The target is an MmcQ/YjbR family DNA-binding protein.

Target sequence: MPLNSDDARRIALALPGAFEKLAWGLPTFRVEGGKVFASLDDSDTVLGVKCPQEDRAELIAAEPEKFFLREGHDDRYPWLRVRLGALDDEQELAAILADSWRQAAPKRLVAEHPETGSM

Starting nanobody, numbered sequentially: QVKLQQSGGGLVQPGGSLRLSCAASESILSLYPLGWYRQAPGNQRELVATIAVFLGPKYADSVKGRFTISRDNAKNTVYLQMNNLEPGDTAVYYCNLRRIGLRRPSGNYWGQGTQVTVSS

A model of the two together, with the target as the first chain:
């Protein structure tokens, strides 16, 4: 079954300190004491996540069916768009969300949960 | 890169128990999804159990309530506790680590396999 926005919401909210808040009428996922780590677009098919500008070009080149940038929006910000229906399974989605969460979460919270996100 | 070294299989009677171990060459088990798969002769490799980074464990229906996946990050080892074994559990069991997410390089790593035989 292809992953959808309900899967993304469920998994994002399982991350430590995660909560949902609407921004401009669209879901964003934030961490207590930290920043936004994910968003859902108005089509409910595209997830936005934090990704350093220097890293995202390789991701897009390697897997353009999964990853892209929104022209005119993402150019200046460390953000990446993810096509939910192109992901292999929920473990991939969870890994993507955890990697983003680690960039947004307070350092003390990341240290309390070394099993969340990469390295 | 990542090397997964398995141990703990063997021959057991129905109703018995075995614990499989899988040690990783790097301290990365807490960072990536882990799983156990099995393959009986003439069959495709099938999922037995997975444990994601922050998601709880998931099990194939045929093993629910009998098998438990766990990890010991200090020993860099993932386990499969197999209780109340049945002849249908006879297979080669493989541990798996999926290096996935936003970081690269990605990878899909397998242990060498461990034979489990359940016979009366």
């Amino acid at each position: 079954m292809p992953l959808n926005s309900d899967d993304a919401r469920r998994i994002a909210l399982a991350l430590p300190g995660a909560f949902e808040k609407l921004a401009w009428g669209l879901p964003t996922f934030r961490v207590e004491g930290g920043k936004v780590f994910a968003s859902l677009d108005d089509s409910d098919t595209v997830l936005g996540v934090k990704c350093p500008q220097e890293d995202r070009a390789e991701l897009i080149a390697a897997e353009p069916e999964k990853f892209f940038l929104r022209e005119g929006h993402d150019d200046r910000y460390p953000w990446l768009r993810v096509r939910l229906g192109a992901l292999d399974d929920e473990q991939e989605l969870a890994a993507i969300l955890a990697d983003s969460w680690r960039q947004a979460a307070p350092k003390r919270l990341v240290a309390e949960h070394p099993e969340t996100g990469s390295m | 890169q990542v090397k997964l070294q398995q141990s703990g299989g063997g021959l057991v009677q129905p109703g018995g128990s075995l614990r499989l171990s899988c040690a990783a060459s790097e301290s990365i088990l807490s960072l990536y999804p882990l799983g156990w798969y099995r393959q009986a002769p003439g069959n495709q490799r099938e999922l037995v159990a997975t444990i994601a980074v922050f998601l709880g464990p998931k099990y194939a229906d045929s093993v629910k309530g009998r098998f438990t996946i766990s990890r010991d990050n200090a020993k860099n080892t993932v386990y499969l506790q197999m209780n109340n074994l049945e002849p249908g559990d006879t297979a080669v069991y493989y541990c798996n680590l999926r290096r996935i997410g936003l970081r690269r390089p990605s990878g899909n790593y397998w242990g060498q396999g461990t034979q489990v035989t359940v016979s009366s």

All structures and binding outcomes here are computed predictions, not measurements.

## Trial 1: L31F

Leu31, in the binder's CDR1, rests against Ser118 in the target's C-terminal tail. With L31F, predicted binding is about the same, so the starting sequence remains the working design. The ring reaches target Ala98, but binder Phe54 loses that residue and Val53 loses target Thr116, so the changes may cancel.

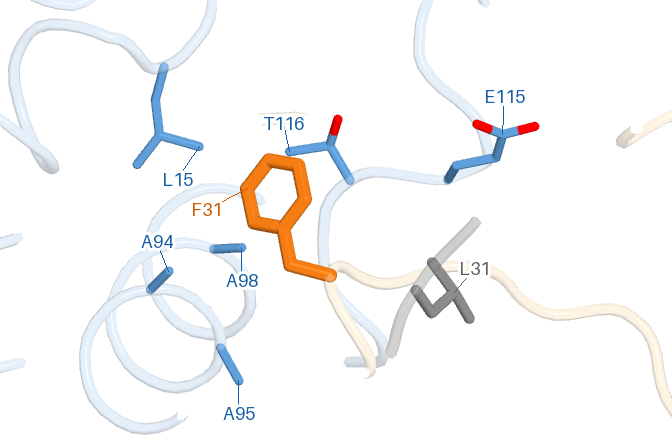
L31F near target Ala98, Glu115 and Thr116, with the old binder overlaid on the new pose (old side chain gray, new orange, target blue). Here and below, any dashes link polar atoms that lie close in one sampled model; the text goes by what most predictions agree on, which may be fewer bonds.

## Trial 2: R98S

Arg98 in CDR3 forms a salt bridge with target Asp89 and a hydrogen bond with Gln91. R98S is predicted to bind much more weakly and is dropped. No reliable pose emerges. Serine is short and uncharged, so it probably cannot replace either interaction.

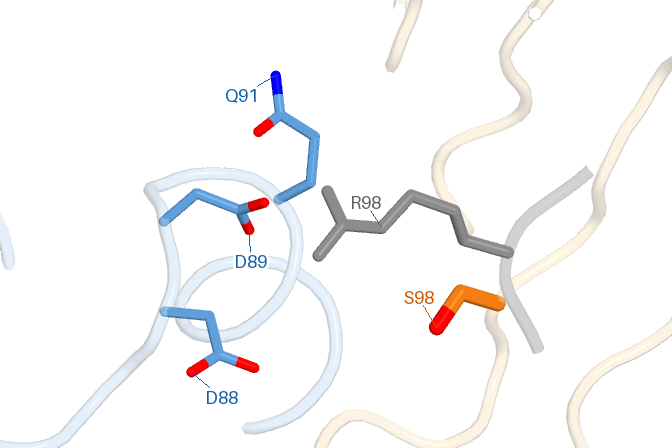
R98S beside target Asp88, Asp89 and Gln91.

## Trial 3: I100V

Ile100 in CDR3 lies along a target helix, touching Gln91, Glu92 and Ala95. Shortening it to valine makes little predicted difference and is not kept. Val100 touches only Glu92, and binder Arg98 loses its hydrogen bond to Gln91, losses that appear tolerable.

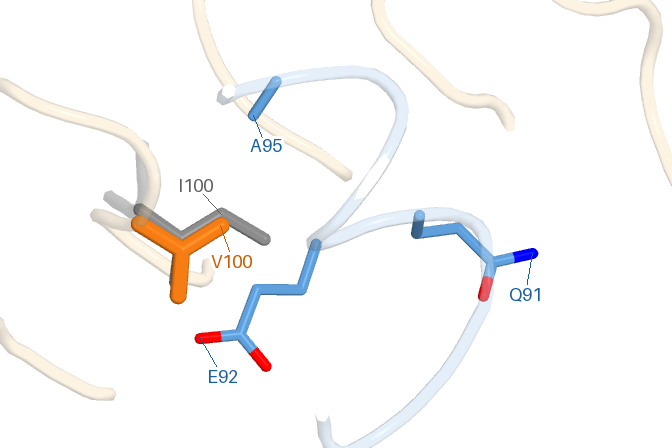
I100V with target Gln91, Glu92 and Ala95.

## Trial 4: L31F and L34V

Both mutations are in CDR1, where Leu31 contacts target Ser118 and Leu34 only grazes Gln91. The pair is predicted to bind more tightly and becomes the working design. Phe31 stays on Ser118, and Val34 has no lasting target contact. Binder Tyr32 gains Ser118 and Leu102 gains Met119, suggesting a better fit against the tail. Since L31F alone was neutral, the gain may come from L34V or from the combination.

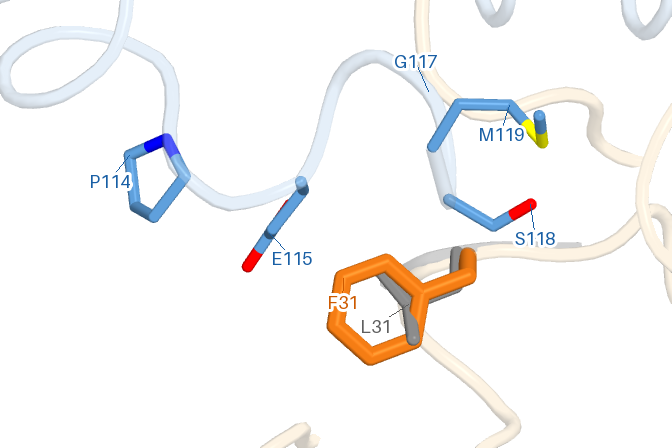
L31F near target Glu115, Ser118 and Met119.

## Trial 5: L55N and L102K

Leu55 in CDR2 touches target Glu90 and Ala94. Leu102 in CDR3 sits in a largely nonpolar pocket of target Val49, Cys51, Leu59, Ile96 and Met119, and also contacts Asp99, to which its backbone hydrogen-bonds. With L55N and L102K, the design is predicted to bind far more weakly and is discarded. Its pose is uncertain. Burying a lysine is probably costly, though asparagine also replaces nonpolar packing and could share the blame.

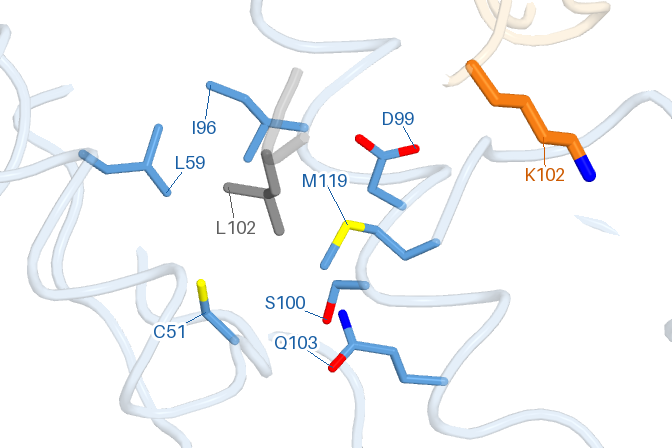
L102K overlaid on the earlier pose, among target Cys51, Leu59, Ile96 and Asp99.

## Trial 6: L29V

Leu29 in CDR1 makes no consistent contact with the target. L29V leaves predicted binding essentially unchanged, and the working design stands. Valine also stays clear of the target, which likely explains the indifference.

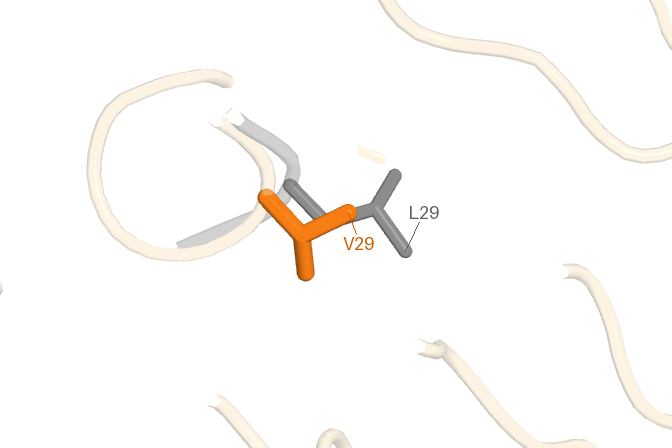
L29V, with no target residue close enough to draw.

## Trial 7: S30R and R98H

Ser30 in CDR1 rests on target Glu115, while Arg98 in CDR3 holds Asp89 and Gln91. S30R with R98H is predicted to bind much more weakly and is rejected. The variant cannot be placed with confidence. Histidine is shorter than arginine and mostly neutral, so a lost salt bridge would fit the R98S result, although S30R may contribute.

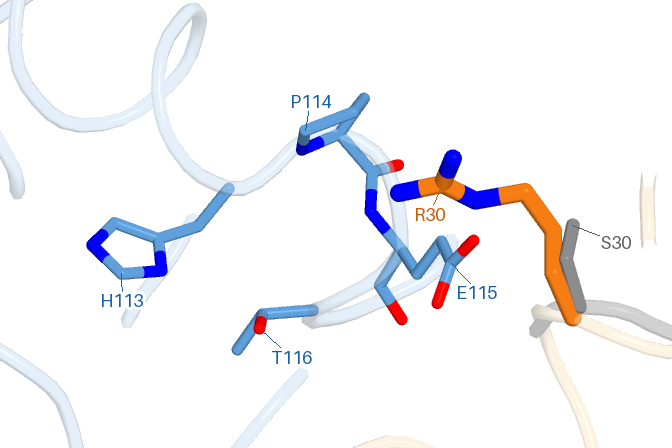
S30R overlaid on the earlier pose, near target Pro114, Glu115 and Thr116.

## Trial 8: I51H and I100K

Ile51 in CDR2 has no stable target contact, and Ile100 in CDR3 touches target Gln91, Glu92 and Ala95. Together, I51H and I100K are predicted to weaken binding greatly, and neither is kept. Lys100 forms a salt bridge with target Asp88 but approaches the like charge of Lys66. The pose shifts, and binder Phe31 and Tyr32 leave Ser118. Repulsion may be responsible, or His51, still away from the target, may disturb the binder's own packing.

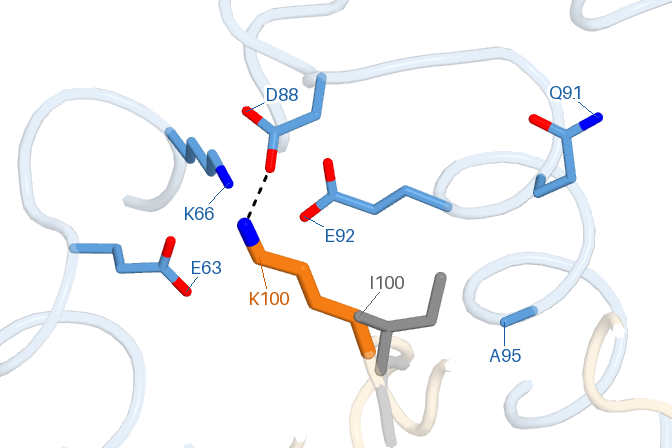
I100K with target Lys66, Asp88 and Glu92.

## Trial 9: L55W and L102Y

These mutations put aromatic rings in place of Leu55, on target Glu90 and Ala94, and Leu102, in the pocket by target Leu59 and Ile96. The variant is predicted to bind far more weakly and is set aside. It has no dependable pose. One or both rings may be too bulky for sites that accommodate leucine.

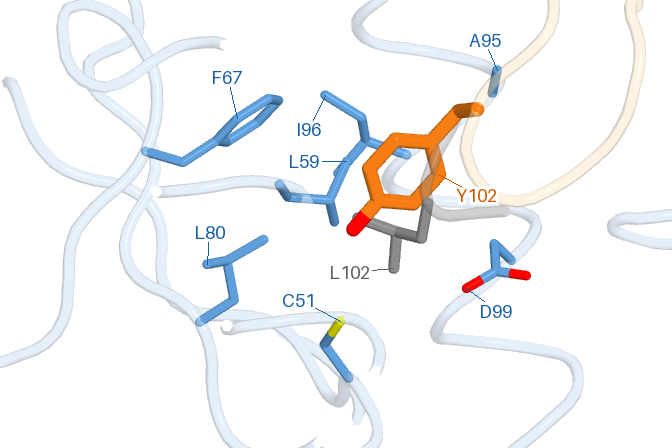
L102Y among target Cys51, Leu59, Phe67 and Ile96.

## Trial 10: S30P and G101D

Ser30 in CDR1 contacts target Glu115, and Gly101 in CDR3 skims Leu59, Ala95, Ile96 and Asp99. S30P with G101D brings a large drop in predicted binding, so the working design stays. Pro30 only brushes target Pro114 and Glu115, and Asp101 only brushes Ser118. Binder Leu102 loses its hydrogen bond to Asp99, and framework Asn73 loses one to Glu115. Aspartate may be too large and too negative beside Asp99, but proline could also distort CDR1.

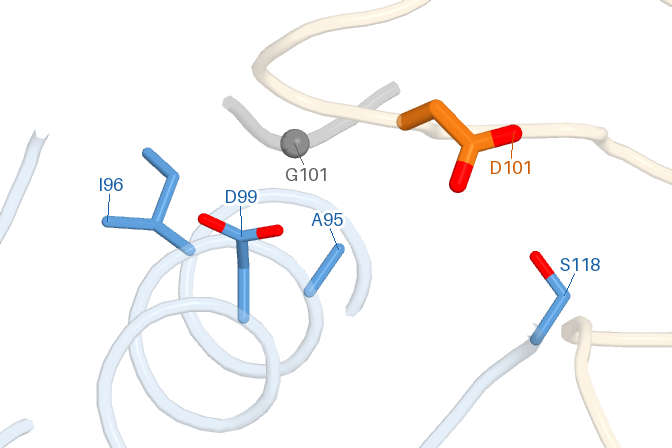
G101D with target Ala95, Ile96, Asp99 and Ser118.

## Trial 11: I100F

This mutation enlarges binder Ile100, which lies on target Gln91, Glu92 and Ala95. I100F is predicted to bind much more weakly and is dropped. The ring reaches target Leu59, Phe67, Leu80, Ala95, Ile96 and Asp99, but the pose moves. Binder Phe31 loses Ser118, Phe54 loses Ile11, and Arg98 loses its hydrogen bond to Gln91. Fitting the ring into the pocket seems to pull the rest of the interface out of place.

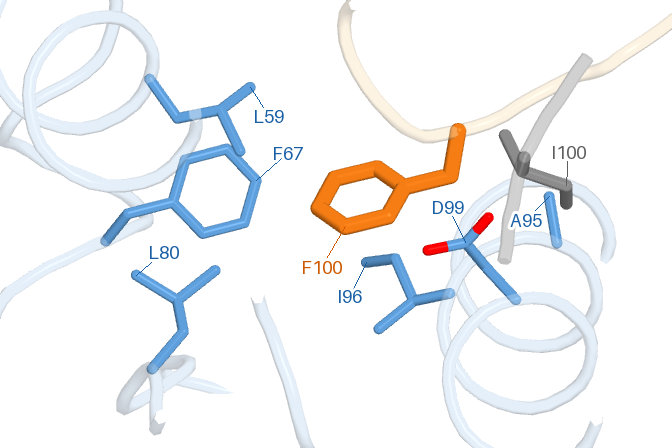
I100F near target Leu59, Phe67, Leu80 and Ile96, with the old binder overlaid on the new pose.

## Trial 12: F54V

Phe54 in CDR2 covers a nonpolar patch of target Ile11, Ala14, Leu15, Ala94 and Ala98. The F54V variant is predicted to bind more tightly and takes over as the working design. Val54 retains just Ile11 and Leu15, while its neighbor Leu55 gains target Ile11 and Gln91. The smaller side chain may let CDR2 settle more closely, outweighing the loss of a hydrogen bond from binder Thr50 to Gln91.

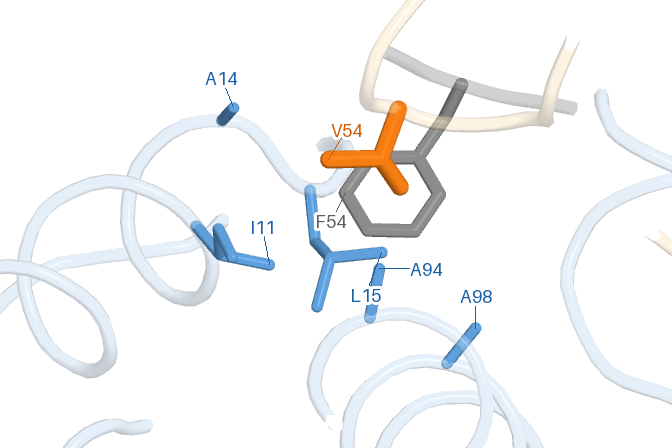
F54V with target Ile11, Ala14, Leu15, Ala94 and Ala98.

## Trial 13: L102I

Binder Leu102 now contacts target Cys51, Leu59, Ile96, Asp99 and Met119. Swapping it for isoleucine gives a design predicted to bind more weakly, so leucine stays. Ile102 keeps the backbone hydrogen bond and every contact except Met119. The two residues are the same size, so the pocket probably prefers leucine's shape, which branches farther from the backbone.

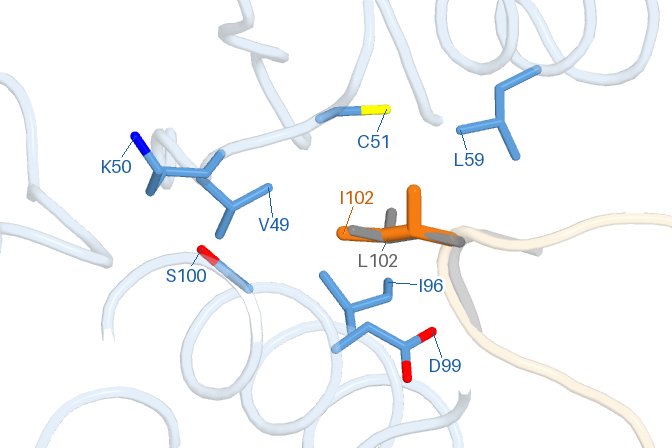
L102I among target Cys51, Leu59, Ile96 and Asp99.

## Trial 14: P33H and R104H

Pro33 in CDR1 touches target Gln91. Arg104 in CDR3 lies on target Leu59 and forms a salt bridge with Glu63. With histidine at both positions, the binder is predicted to bind far more weakly, and the pair is rejected. No trustworthy pose results. Losing the charge at 104 or crowding Gln91 could each explain this.

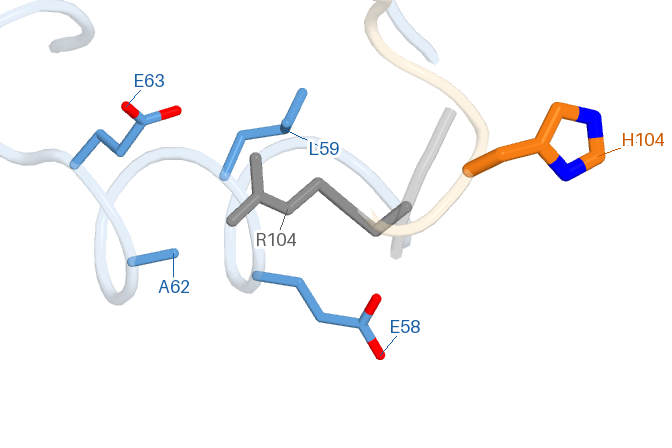
R104H beside target Glu58, Leu59 and Glu63.

## Trial 15: F31T and I100V

Binder Phe31 now rests on target Glu115, and Ile100 on Gln91, Glu92 and Ala95. F31T with I100V is predicted to bind about as tightly as the working design and is not adopted. Thr31 touches Ser118, Val100 again touches only Glu92, and binder Arg104 gains target Glu58. An aromatic ring at 31 seems dispensable, at least alongside Val100.

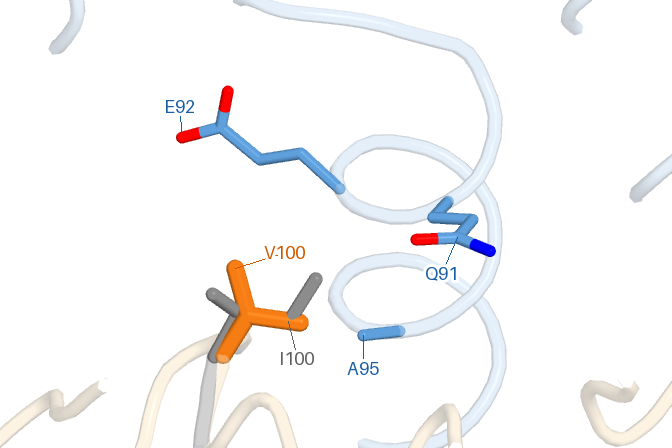
I100V beside target Gln91, Glu92 and Ala95.

## Trial 16: F31L

F31L restores the original leucine in place of binder Phe31, which contacts target Glu115. The reversion is predicted to bind more weakly, and Phe31 is retained. Leu31 scarcely reaches target Pro114 and Glu115. Binder Leu102 loses Cys51 and Met119, and binder Arg103 nears the like-charged target Arg102. Since this same exchange was neutral in trial 1, its effect probably depends on the surrounding mutations.

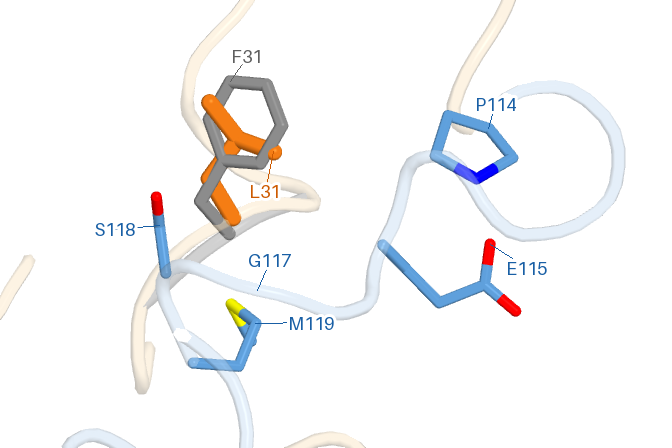
F31L near target Pro114, Glu115 and Ser118.

## Trial 17: S30L and L55V

Ser30 in CDR1 touches target Glu115, and Leu55 in CDR2 spans Ile11, Glu90, Gln91 and Ala94. Combining S30L and L55V sharply weakens predicted binding, and both are discarded. Leu30 contacts target Pro114 instead, and Val55 keeps only Glu90. Binder Phe31 and Val53 lose Glu115, and Tyr32 loses Ser118. Valine may be too short for its site, or leucine may displace the tail.

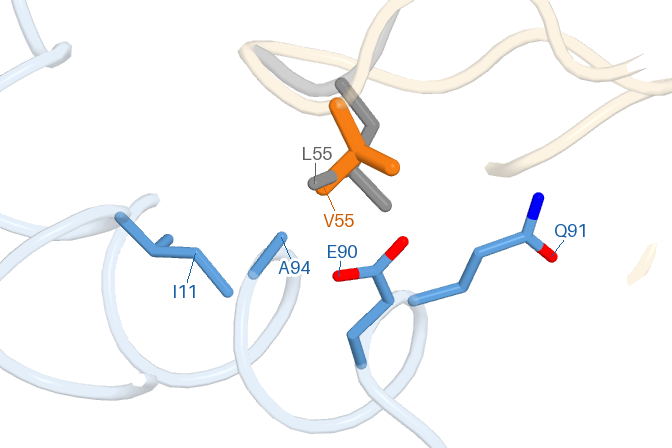
L55V with target Ile11, Glu90, Gln91 and Ala94.

## Trial 18: R104K

Binder Arg104 lies against target Leu59 and pairs with Glu63. Predicted binding holds level with R104K, so the working design is unchanged. Lys104 preserves both interactions and adds Glu58, while binder Asn73 loses its hydrogen bond to Glu115. Either long, positive side chain appears to serve.

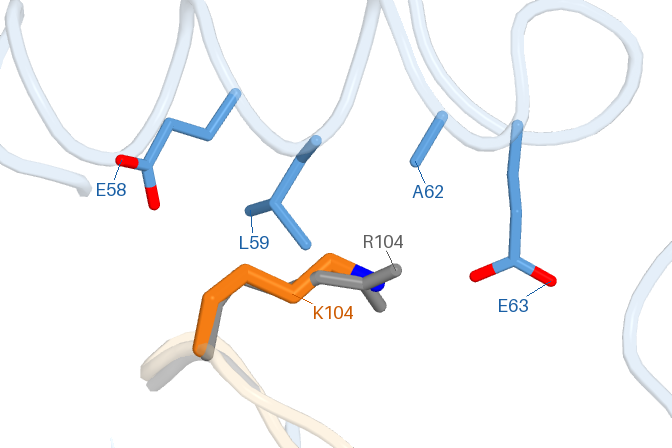
R104K beside target Glu58, Leu59 and Glu63.

## The final design

The best design carries L31F, L34V and F54V. It has a confidently modelled interface and is predicted to bind much more tightly than the starting nanobody.

Final sequence: QVKLQQSGGGLVQPGGSLRLSCAASESILSFYPVGWYRQAPGNQRELVATIAVVLGPKYADSVKGRFTISRDNAKNTVYLQMNNLEPGDTAVYYCNLRRIGLRRPSGNYWGQGTQVTVSS

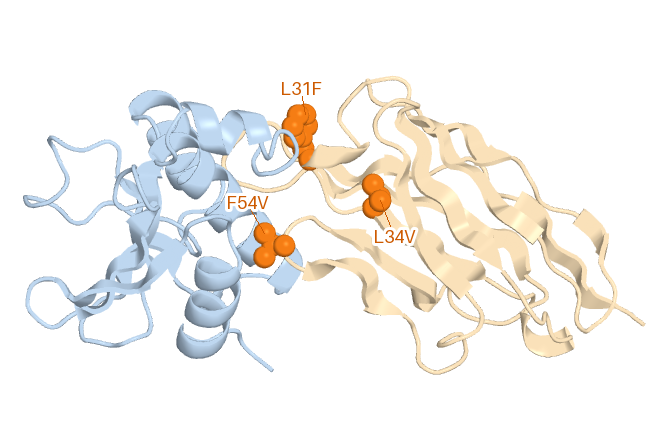
The final complex, with the target pale blue, the binder pale orange and the side chains of L31F, L34V and F54V as orange spheres.

## What this target wants

The predictions favor a CDR3 with leucine at 102, in the pocket by target Leu59 and Ile96, flanked by positive charges: Arg98 for target Asp89, and arginine or lysine at 104 for Glu63. Position 100 suits isoleucine or valine. In CDR2, they favor valine over phenylalanine at 54, against target Ile11 and Leu15. CDR1 meets the target's tail and does well with Phe31 and Val34 together, though threonine at 31 is tolerated alongside Val100.

The predictions argue against serine at 98, phenylalanine at 100 and even isoleucine at 102. Ser30, Pro33, Ile51, Leu55 and Gly101 are safest left alone, although they were changed only in pairs. Extra contacts at one position are not expected to help if they cost the fit elsewhere.